# An antibody Fv against a HicA family toxin

An arginine near the amino terminus marked the site on this target, a type II toxin-antitoxin system HicA family toxin from a Chloroflexota bacterium. In the starting complex, both chains of an antibody Fv met at this residue, offering it aromatic rings and a salt bridge. All the structures and binding effects described here were computed, not measured.

Target sequence: MTLRSRYQRTLERIFARPTASDIRWAEVISLMRALDVEISEGSGSRVRFRRDTISAIVHRRHPRPVLSQPAVRTVANFFNDIGVSP

Starting Fv: VH: QVQLQESGPGLVKPSETLSVTCTVSGGSNSRFIIIWGWIRQPPGKGLEWIGSIDHHGFTSYNPSLKSRVTISVDTSKNQFSLKLSSVTAADTAVYYCARSPIKYDRKRRRFDGIYLQHWGQGTLVTVSS VL: DIQMTQSPSTLSASVGDSVTITCRASQSISNYLAWYQQKPGKAPKLLIYKASTLQSGVPSRFSGSGSGTEFTLTISSLQPDDFATYYCQQDYSDYLTFGQGTKLEIK

Backbone model:
């Protein structure tokens, strides 16, 4: 398995139904960087993803290493809005 | 500009472990995911991919070498390393480290392939008694 | 395993010539192909990726084409600097493989 295939699989897992509960923050951050998405951290554990004029805000639930299922859906919707799909 | 520099032992005895380190310099905080690879070239011969690693430490190895290869990354030192165990004369080669971004093509809705944009200058490792 | 076979193994040509180097994959690799140039004692240099996309800083006399199983690198109007060894590389499968190389020599 190439390392490219690993990122493709993470993208597929983010769009999966039912919504995945095991998506790690590190995986999402890496995928956003591969998609040329601007990542910024705000107050109150907020993480903002921005590309072009489209933004999404996701709350990081420290100390949990995985995204909540609502956060995964927010990320999937953001990807759709910027023209990214599995 | 990103620069890669290999450092290795020059000479390794048969049956021992070959170890080469790649040091990355030049402000490599890319917005893209970076894949770090090891490639070797025996004198007068072609290129052989050994394996690759990402910043998570996930590796991909050439199946013909997989049982003998370990690739690791030390992000605090901007280094990644190759260890190849149980070497023979057939492992004599110039060892290169190389770097590729991972990019997504939104028009094609798929990731681009791995292409090695940056290479170190290579270091010769000779396996000899 | 995807095997990459280059032809010819050696090519002789003169400055000003146009030459074509072929790379064949043992199965379809879509457009997941790159071309590299290597001069003696130097590391390979990326020329073309995604089968036909020219890398930044590479002269436009280099071009790539093909998809699936057959790919070509064309060098028009050869310059002295172009005499080198050329490698193709695939990234469709679970691991990277290179072709065996094509040495371009001055006639």
């Amino acid at each position: 398995m190439t390392l490219r295939s690993r990122y493709q699989r993470t993208l597929e897992r983010i769009f999966a139904r039912p919504t995945a509960s095991d998506i790690r923050w590190a995986e999402v951050i890496s995928l956003m960087r591969a998609l040329d998405v601007e990542i910024s951290e705000g107050s109150g554990s907020r993480v903002r993803f921005r590309r072009d004029t489209i933004s999404a805000i996701v709350h990081r639930r420290h100390p949990r290493p995985v995204l909540s299922q609502p956060a995964v859906r927010t990320v999937a919707n953001f990807f759709n809005d910027i023209g990214v799909s599995p | 500009q990103v620069q890669l520099q290999e450092s290795g032992p020059g000479l390794v005895k048969p049956s021992e472990t070959l170890s080469v380190t790649c040091t990355v310099s030049g402000g490599s905080n890319s917005r893209f995911i970076i894949i770090w690879g090891w490639i070797r070239q025996p004198p007068g011969k072609g290129l052989e991919w050994i394996g690759s690693i990402d910043h998570h430490g996930f590796t991909s190895y050439n199946p013909s070498l997989k049982s003998r290869v370990t690739i690791s990354v030390d992000t605090s030192k901007n280094q990644f390393s190759l260890k190849l165990s149980s070497v023979t004369a057939a492992d004599t080669a110039v060892y290169y480290c190389a770097r590729s971004p991972i990019k997504y093509d939104r028009k094609r809705r798929r990731f681009d392939g791995i292409y090695l944009q940056h290479w170190g200058q290579g270091t010769l490792v000779t396996v000899s008694s | 395993d995807i095997q990459m076979t280059q032809s010819p193994s050696t090519l002789s040509a003169s400055v000003g010539d146009s030459v074509t180097i072929t790379c064949r994959a043992s199965q379809s690799i879509s457009n997941y192909l790159a071309w590299y140039q290597q001069k003696p004692g130097k590391a390979p240099k990326l020329l073309i990726y995604k089968a036909s996309t020219l890398q930044s800083g590479v002269p436009s006399r280099f071009s790539g084409s093909g998809s699936g199983t057959e790919f070509t690198l064309t060098i028009s109007s050869l310059q002295p600097d172009d005499f080198a060894t050329y490698y193709c590389q695939q990234d469709y499968s679970d691991y990277l493989t290179f072709g065996q190389g094509t040495k371009l020599e001055i006639k």

Numbering is sequential along each chain and follows no antibody scheme. Binder residues carry the prefix VH or VL, and residues without one, such as that arginine, Arg4, belong to the target. Each variant was made from the best design so far, called the parent sequence, and compared with it.

## 1. VH Asp54Tyr + VL Ser93Gln

Relative to the parent sequence, VH Asp54Tyr + VL Ser93Gln left the predicted interaction about as strong. VH Asp54 had hydrogen-bonded to Tyr7, whereas the new ring lay against Leu3, Arg4 and Tyr7. VL position 93 only grazed Thr2 in either form.

The pose shifted: VH His56 gained a hydrogen bond to Tyr7, while VH Arg31 lost its salt bridge to Asp36. Such gains and losses may have cancelled. Neither swap was kept.

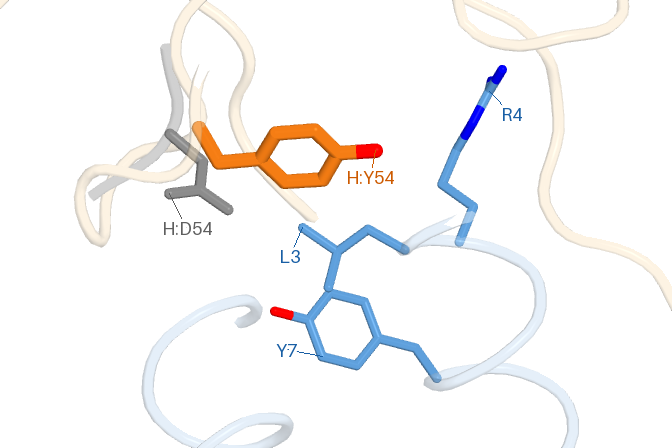
VH Asp54Tyr beside Leu3, Arg4 and Tyr7, with the old binder laid onto the new pose, the old side chain gray, the new one orange and target residues blue. Each close-up shows one of several predicted models, with close polar atoms joined by dashes; the text goes by what most predictions agree on, which may be fewer bonds.

## 2. VH His56Asn + VH Arg106Leu

With VH His56Asn + VH Arg106Leu, predicted affinity for the target improved. The asparagine kept the histidine's hydrogen bond to Ser30 and also bonded to Tyr7. VH Arg106 had formed a salt bridge with Asp52 and a hydrogen bond to the Ile82 backbone, but lay close to the like charge of Arg51. Leucine gave up those bonds and rested against Leu35 and Arg51.

Better hydrogen bonding, relief of repulsion or added nonpolar contact could each have helped. Both swaps were carried forward.

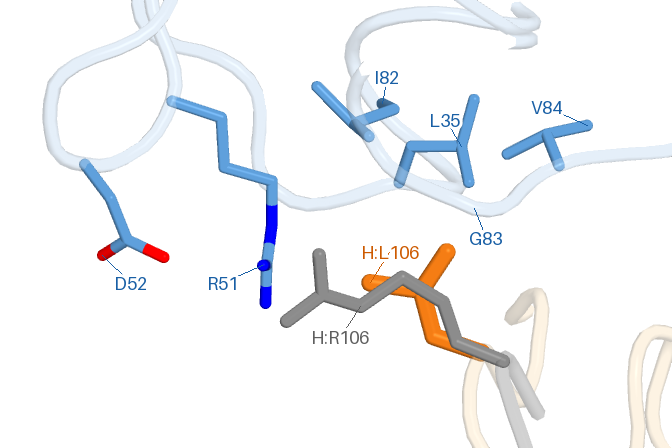
VH Arg106Leu among Leu35, Arg51, Asp52, Ile82 and Val84.

## 3. VH Ile102Val + VH Leu106Gln

In silico, the affinity of VH Ile102Val + VH Leu106Gln fell far below that of the parent sequence. VH Ile102 had touched Leu3 and Tyr7, but the shorter valine found no lasting contact. The glutamine left Leu35 and Arg51 and merely brushed Gly83 and Ser85. Lost packing at either position could explain the fall, and the pair was discarded.

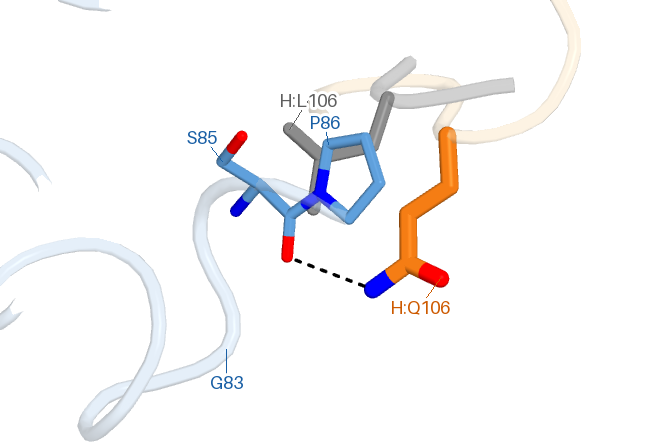
VH Leu106Gln near Gly83, Ser85 and Pro86, with the old binder laid onto the new pose.

## 4. VH Asn56Gln

The affinity of the VH Asn56Gln variant was estimated to be lower than that of the parent sequence. Glutamine still hydrogen-bonded to Ser30 but no longer to Tyr7, and a new salt bridge from VH Asp54 to Arg6 did not compensate. The extra methylene probably misplaced the amide for reaching both hydroxyls. Asparagine stayed.

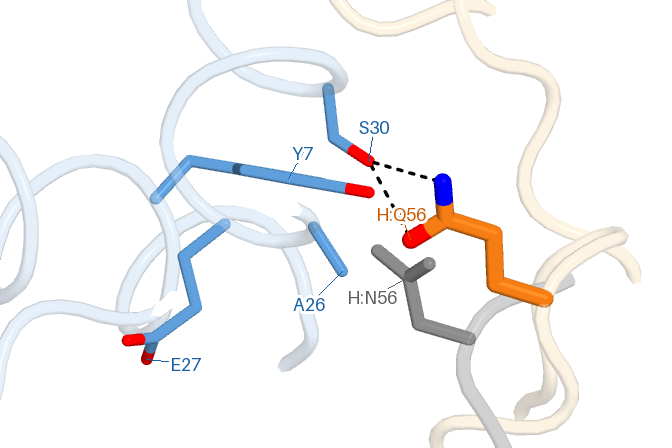
VH Asn56Gln with Tyr7, Ala26, Glu27 and Ser30.

## 5. VH Phe58Val + VH Tyr104Lys

VH Phe58Val + VH Tyr104Lys made the modelled interaction far weaker. In the parent sequence, VH Phe58 lay against Arg6, Tyr7 and Glu27, while VH Tyr104 covered Leu35 and Val84 and hydrogen-bonded to the backbones of Ala34 and Ser85.

The variant could not be placed reliably on the target, so its contacts were unknown. Removing these rings plausibly cost much of the fit, though their shares could not be separated. Both swaps were dropped.

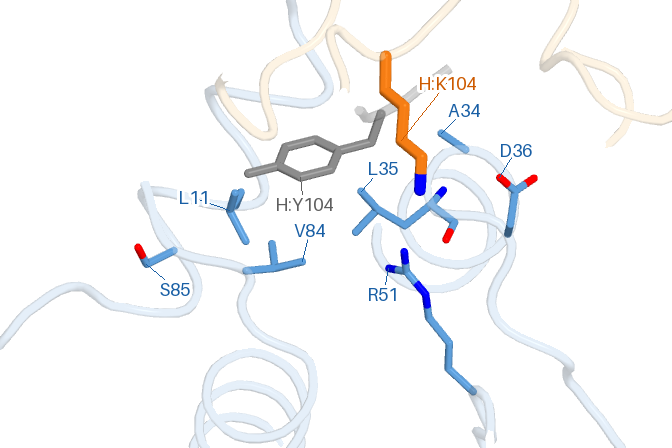
VH Tyr104Lys with Leu11, Ala34, Leu35, Val84 and Ser85.

## 6. VH Phe58Trp + VL Tyr32Trp

With VH Phe58Trp + VL Tyr32Trp, computed affinity worsened. Each tryptophan kept its predecessor's partners: Arg6, Tyr7 and Glu27 for VH Trp58, and Arg4 for VL Trp32. Contacts were even gained elsewhere, so the interface did not explain the decline. The parent sequence was retained.

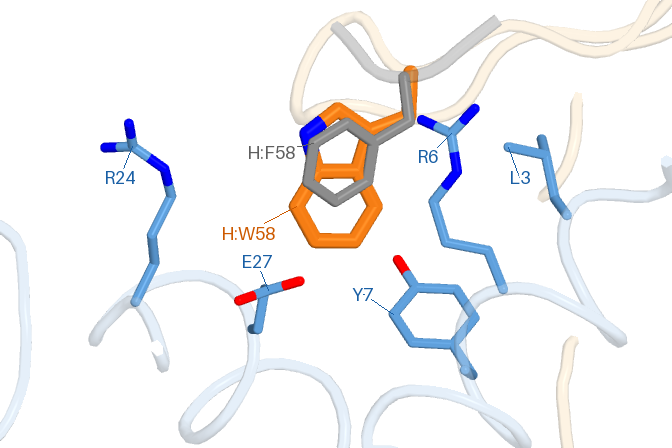
VH Phe58Trp beside Leu3, Arg6, Tyr7 and Glu27.

## 7. VH Asn56Gly

In silico, the VH Asn56Gly variant's affinity declined steeply relative to the parent sequence. Glycine lost the hydrogen bonds to Tyr7 and Ser30 and made no stable contact in their place. Together with the smaller loss for glutamine, this suggested that linking these hydroxyls mattered, although glycine may also have loosened the loop. The swap was rejected.

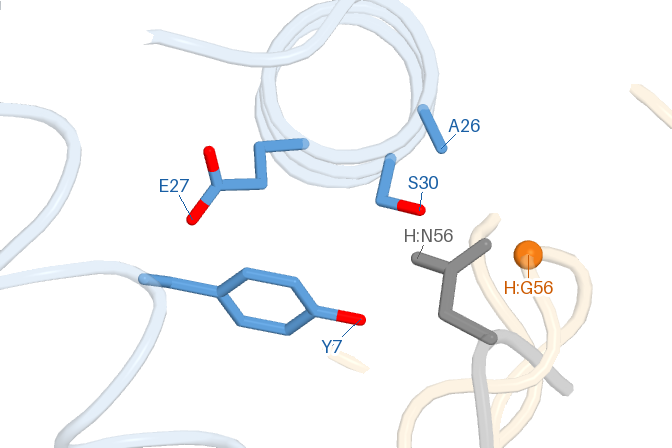
VH Asn56Gly with Tyr7, Ala26, Glu27 and Ser30.

## 8. VH Ser52Gly + VH Tyr104Thr

The affinity of VH Ser52Gly + VH Tyr104Thr was estimated to be lower than that of the parent sequence. VH position 52 hardly reached Leu3 before or after. Threonine only skimmed Val84 and Ser85, giving up the tyrosine's packing and its hydrogen bonds to the target backbone. Elsewhere, VH Asn56 lost its bond to Ser30.

The missing ring was a plausible cause, but an effect of the glycine could not be excluded. Neither swap was kept.

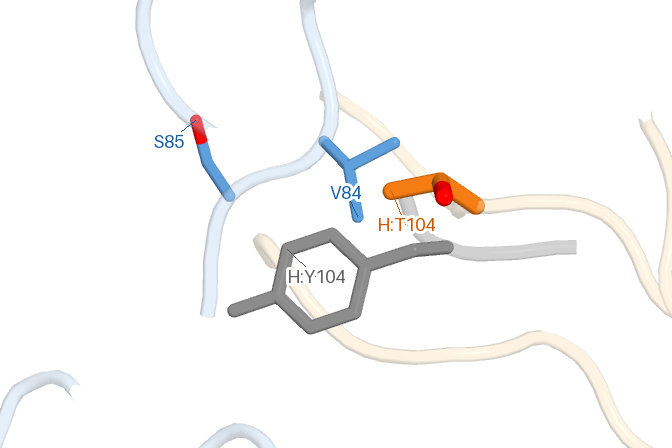
VH Tyr104Thr near Val84 and Ser85, with the old binder laid onto the new pose.

## 9. VL Tyr32Gln

Relative to the parent sequence, VL Tyr32Gln weakened the predicted interaction. The tyrosine had lain against Arg4, whereas glutamine made no persistent contact. The backbone hydrogen bond between VH Tyr104 and Ala34 also disappeared. An aromatic face suits arginine's flat, charged group, and a flexible amide was probably a poor substitute. Tyrosine stayed.

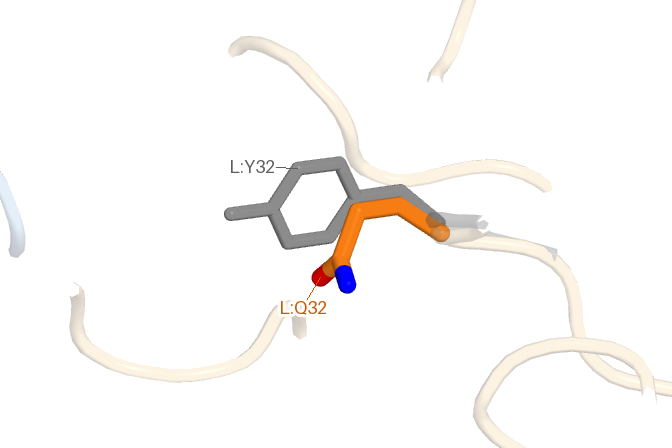
VL Tyr32Gln, with the old binder laid onto the new pose and no target residue near enough to draw.

## 10. VH Ile102Leu

With VH Ile102Leu, predicted affinity improved. Isoleucine had contacted Leu3 and Tyr7, and leucine leaned on Arg4 instead, while VH Tyr104 lost its hydrogen bond to the Ser85 backbone. Moving the side chain's branch point may have eased the fit, though the contacts alone showed no clear gain. The swap joined the parent sequence.

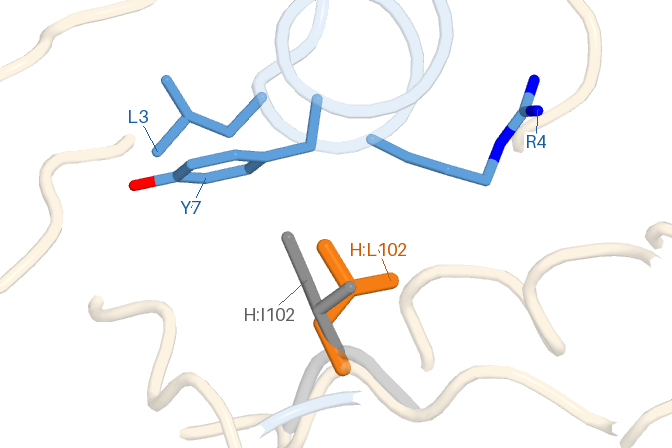
VH Ile102Leu beside Leu3, Arg4 and Tyr7.

## 11. VH Ile33Ser

In silico, the VH Ile33Ser variant's affinity declined relative to the parent sequence. Isoleucine had nestled against the helical residues Tyr7, Ser30 and Ala34. Serine made only glancing contact with Arg33, Ala34 and Asp36, and neighbouring contacts rearranged. It was probably too small and polar to cover this patch, and it was not kept.

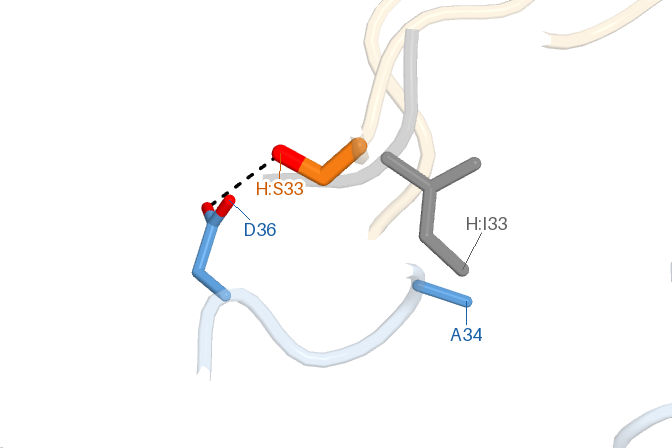
VH Ile33Ser near Ala34 and Asp36, with the old binder laid onto the new pose.

## 12. VH Ser60Ile

The estimated affinity of VH Ser60Ile was lower than that of the parent sequence. Serine had hydrogen-bonded to the Met1 backbone and touched Thr2 and Leu3. Isoleucine lay against Met1 and Thr2 without that bond, and VL Asp94 lost its backbone hydrogen bond with Thr2. The target's terminal backbone seemed to prefer a small polar partner, and serine stayed.

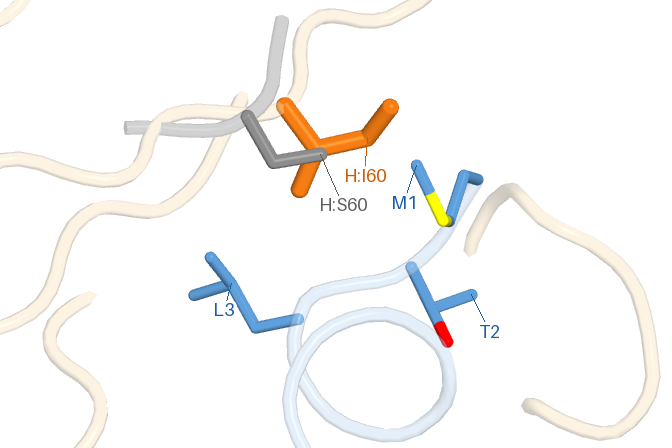
VH Ser60Ile with Met1, Thr2 and Leu3.

## 13. VH Phe32Gly + VH Lys103Arg

Relative to the parent sequence, VH Phe32Gly + VH Lys103Arg strengthened the modelled interaction. The phenylalanine's contact with Ala34 gave way to a hydrogen bond between the backbones of VH Gly32 and Arg33. VH position 103 remained peripheral, with lysine grazing Ala34 and arginine grazing Ala34 and Asp36.

Glycine may have let the main chain approach the target, and arginine may have suited the nearby acid, but neither swap was tested alone. Both were carried forward.

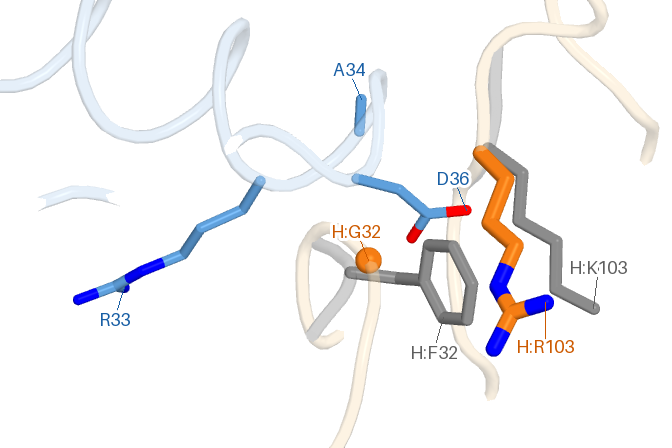
VH Phe32Gly + VH Lys103Arg beside Arg33, Ala34 and Asp36.

## 14. VH Ile35Val + VL Tyr92Ser

With VH Ile35Val + VL Tyr92Ser, computed affinity worsened sharply. Valine preserved the contact with Leu3. The backbone of VL Tyr92 had hydrogen-bonded to Arg4, which serine scarcely reached. Packing was also lost between VH Asp54 and Tyr7, VH Tyr104 and Ala34, and VH Leu106 and Leu35, suggesting a disturbance spread across the interface. The pair was discarded.

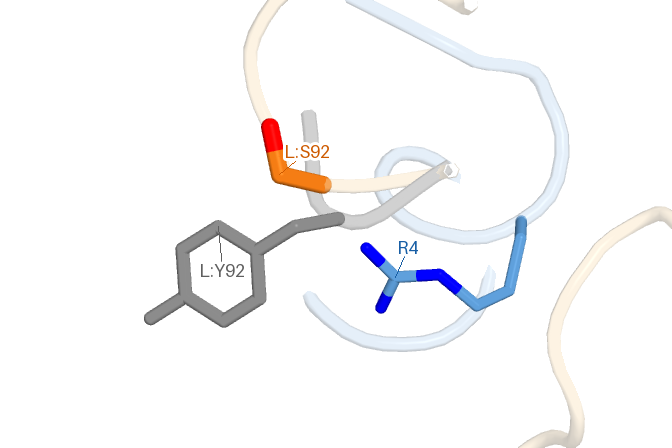
VL Tyr92Ser near Arg4, with the old binder laid onto the new pose.

## 15. VH Pro101Thr + VL Tyr92Ser

In silico, the affinity of VH Pro101Thr + VL Tyr92Ser was on par with that of the parent sequence. Neither residue at VH position 101 engaged the target consistently. VL Ser92 again lacked the bond to Arg4, but VL Asp91 gained contacts with Thr2 and Arg4, and VH Ile114 met Leu3.

VL Tyr92Ser was thus tolerable in this setting. The previous loss may have involved VH Ile35Val, or VH Pro101Thr may have compensated here. The parent sequence was retained.

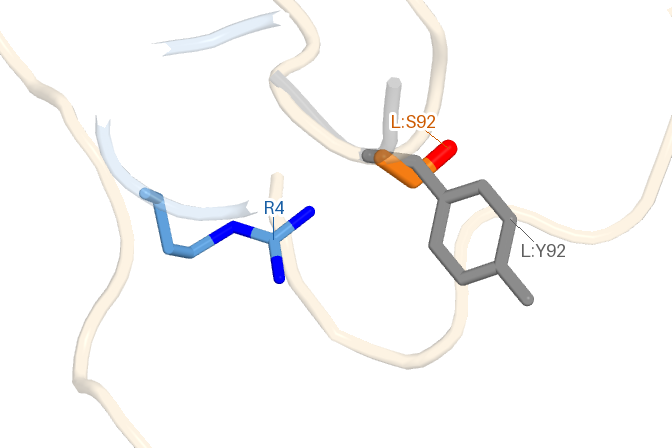
VL Tyr92Ser and Arg4, with the old binder laid onto the new pose.

## The resulting design

The best design was variant 13, which carried VH Phe32Gly + VH His56Asn + VH Ile102Leu + VH Lys103Arg + VH Arg106Leu. It was predicted to bind far better than the starting Fv, and its interface was modelled with confidence.

Final Fv: VH: QVQLQESGPGLVKPSETLSVTCTVSGGSNSRGIIIWGWIRQPPGKGLEWIGSIDHNGFTSYNPSLKSRVTISVDTSKNQFSLKLSSVTAADTAVYYCARSPLRYDLKRRRFDGIYLQHWGQGTLVTVSS VL: DIQMTQSPSTLSASVGDSVTITCRASQSISNYLAWYQQKPGKAPKLLIYKASTLQSGVPSRFSGSGSGTEFTLTISSLQPDDFATYYCQQDYSDYLTFGQGTKLEIK

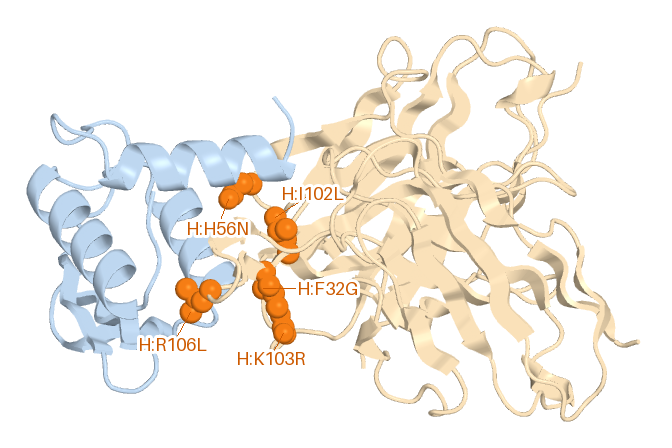
The whole final complex, with the target pale blue, the binder pale orange and side chains that differ from the start as orange spheres.

## What the target wants from a binder

Around Arg4, the predictions favored tyrosine at VL position 32 and leucine at VH position 102, although the leucine's contacts varied between models. VH Phe111, VL Asp91 and VL Asp94 also held this arginine but were never varied. Around Tyr7 and Ser30, the favored residues were a nonpolar VH Ile33 and the short amide of VH Asn56, while the target's amino terminus suited the small hydroxyl side chain of VH Ser60.

Evidence from paired swaps, and therefore less certain, favored the rings of VH Phe58 and VH Tyr104, an uncharged, nonpolar VH Leu106 beside Leu35 and Arg51, and VH Gly32 together with VH Arg103. It also supported keeping VH Ile35 against Leu3.

The predictions argued against lengthening or removing the VH Asn56 side chain, replacing packed rings or aliphatic groups with smaller or more polar ones, and putting a bulky nonpolar residue at VH position 60. More bulk was no reliable remedy either: enlarging VH Phe58 and VL Tyr32 together to tryptophan lowered predicted affinity.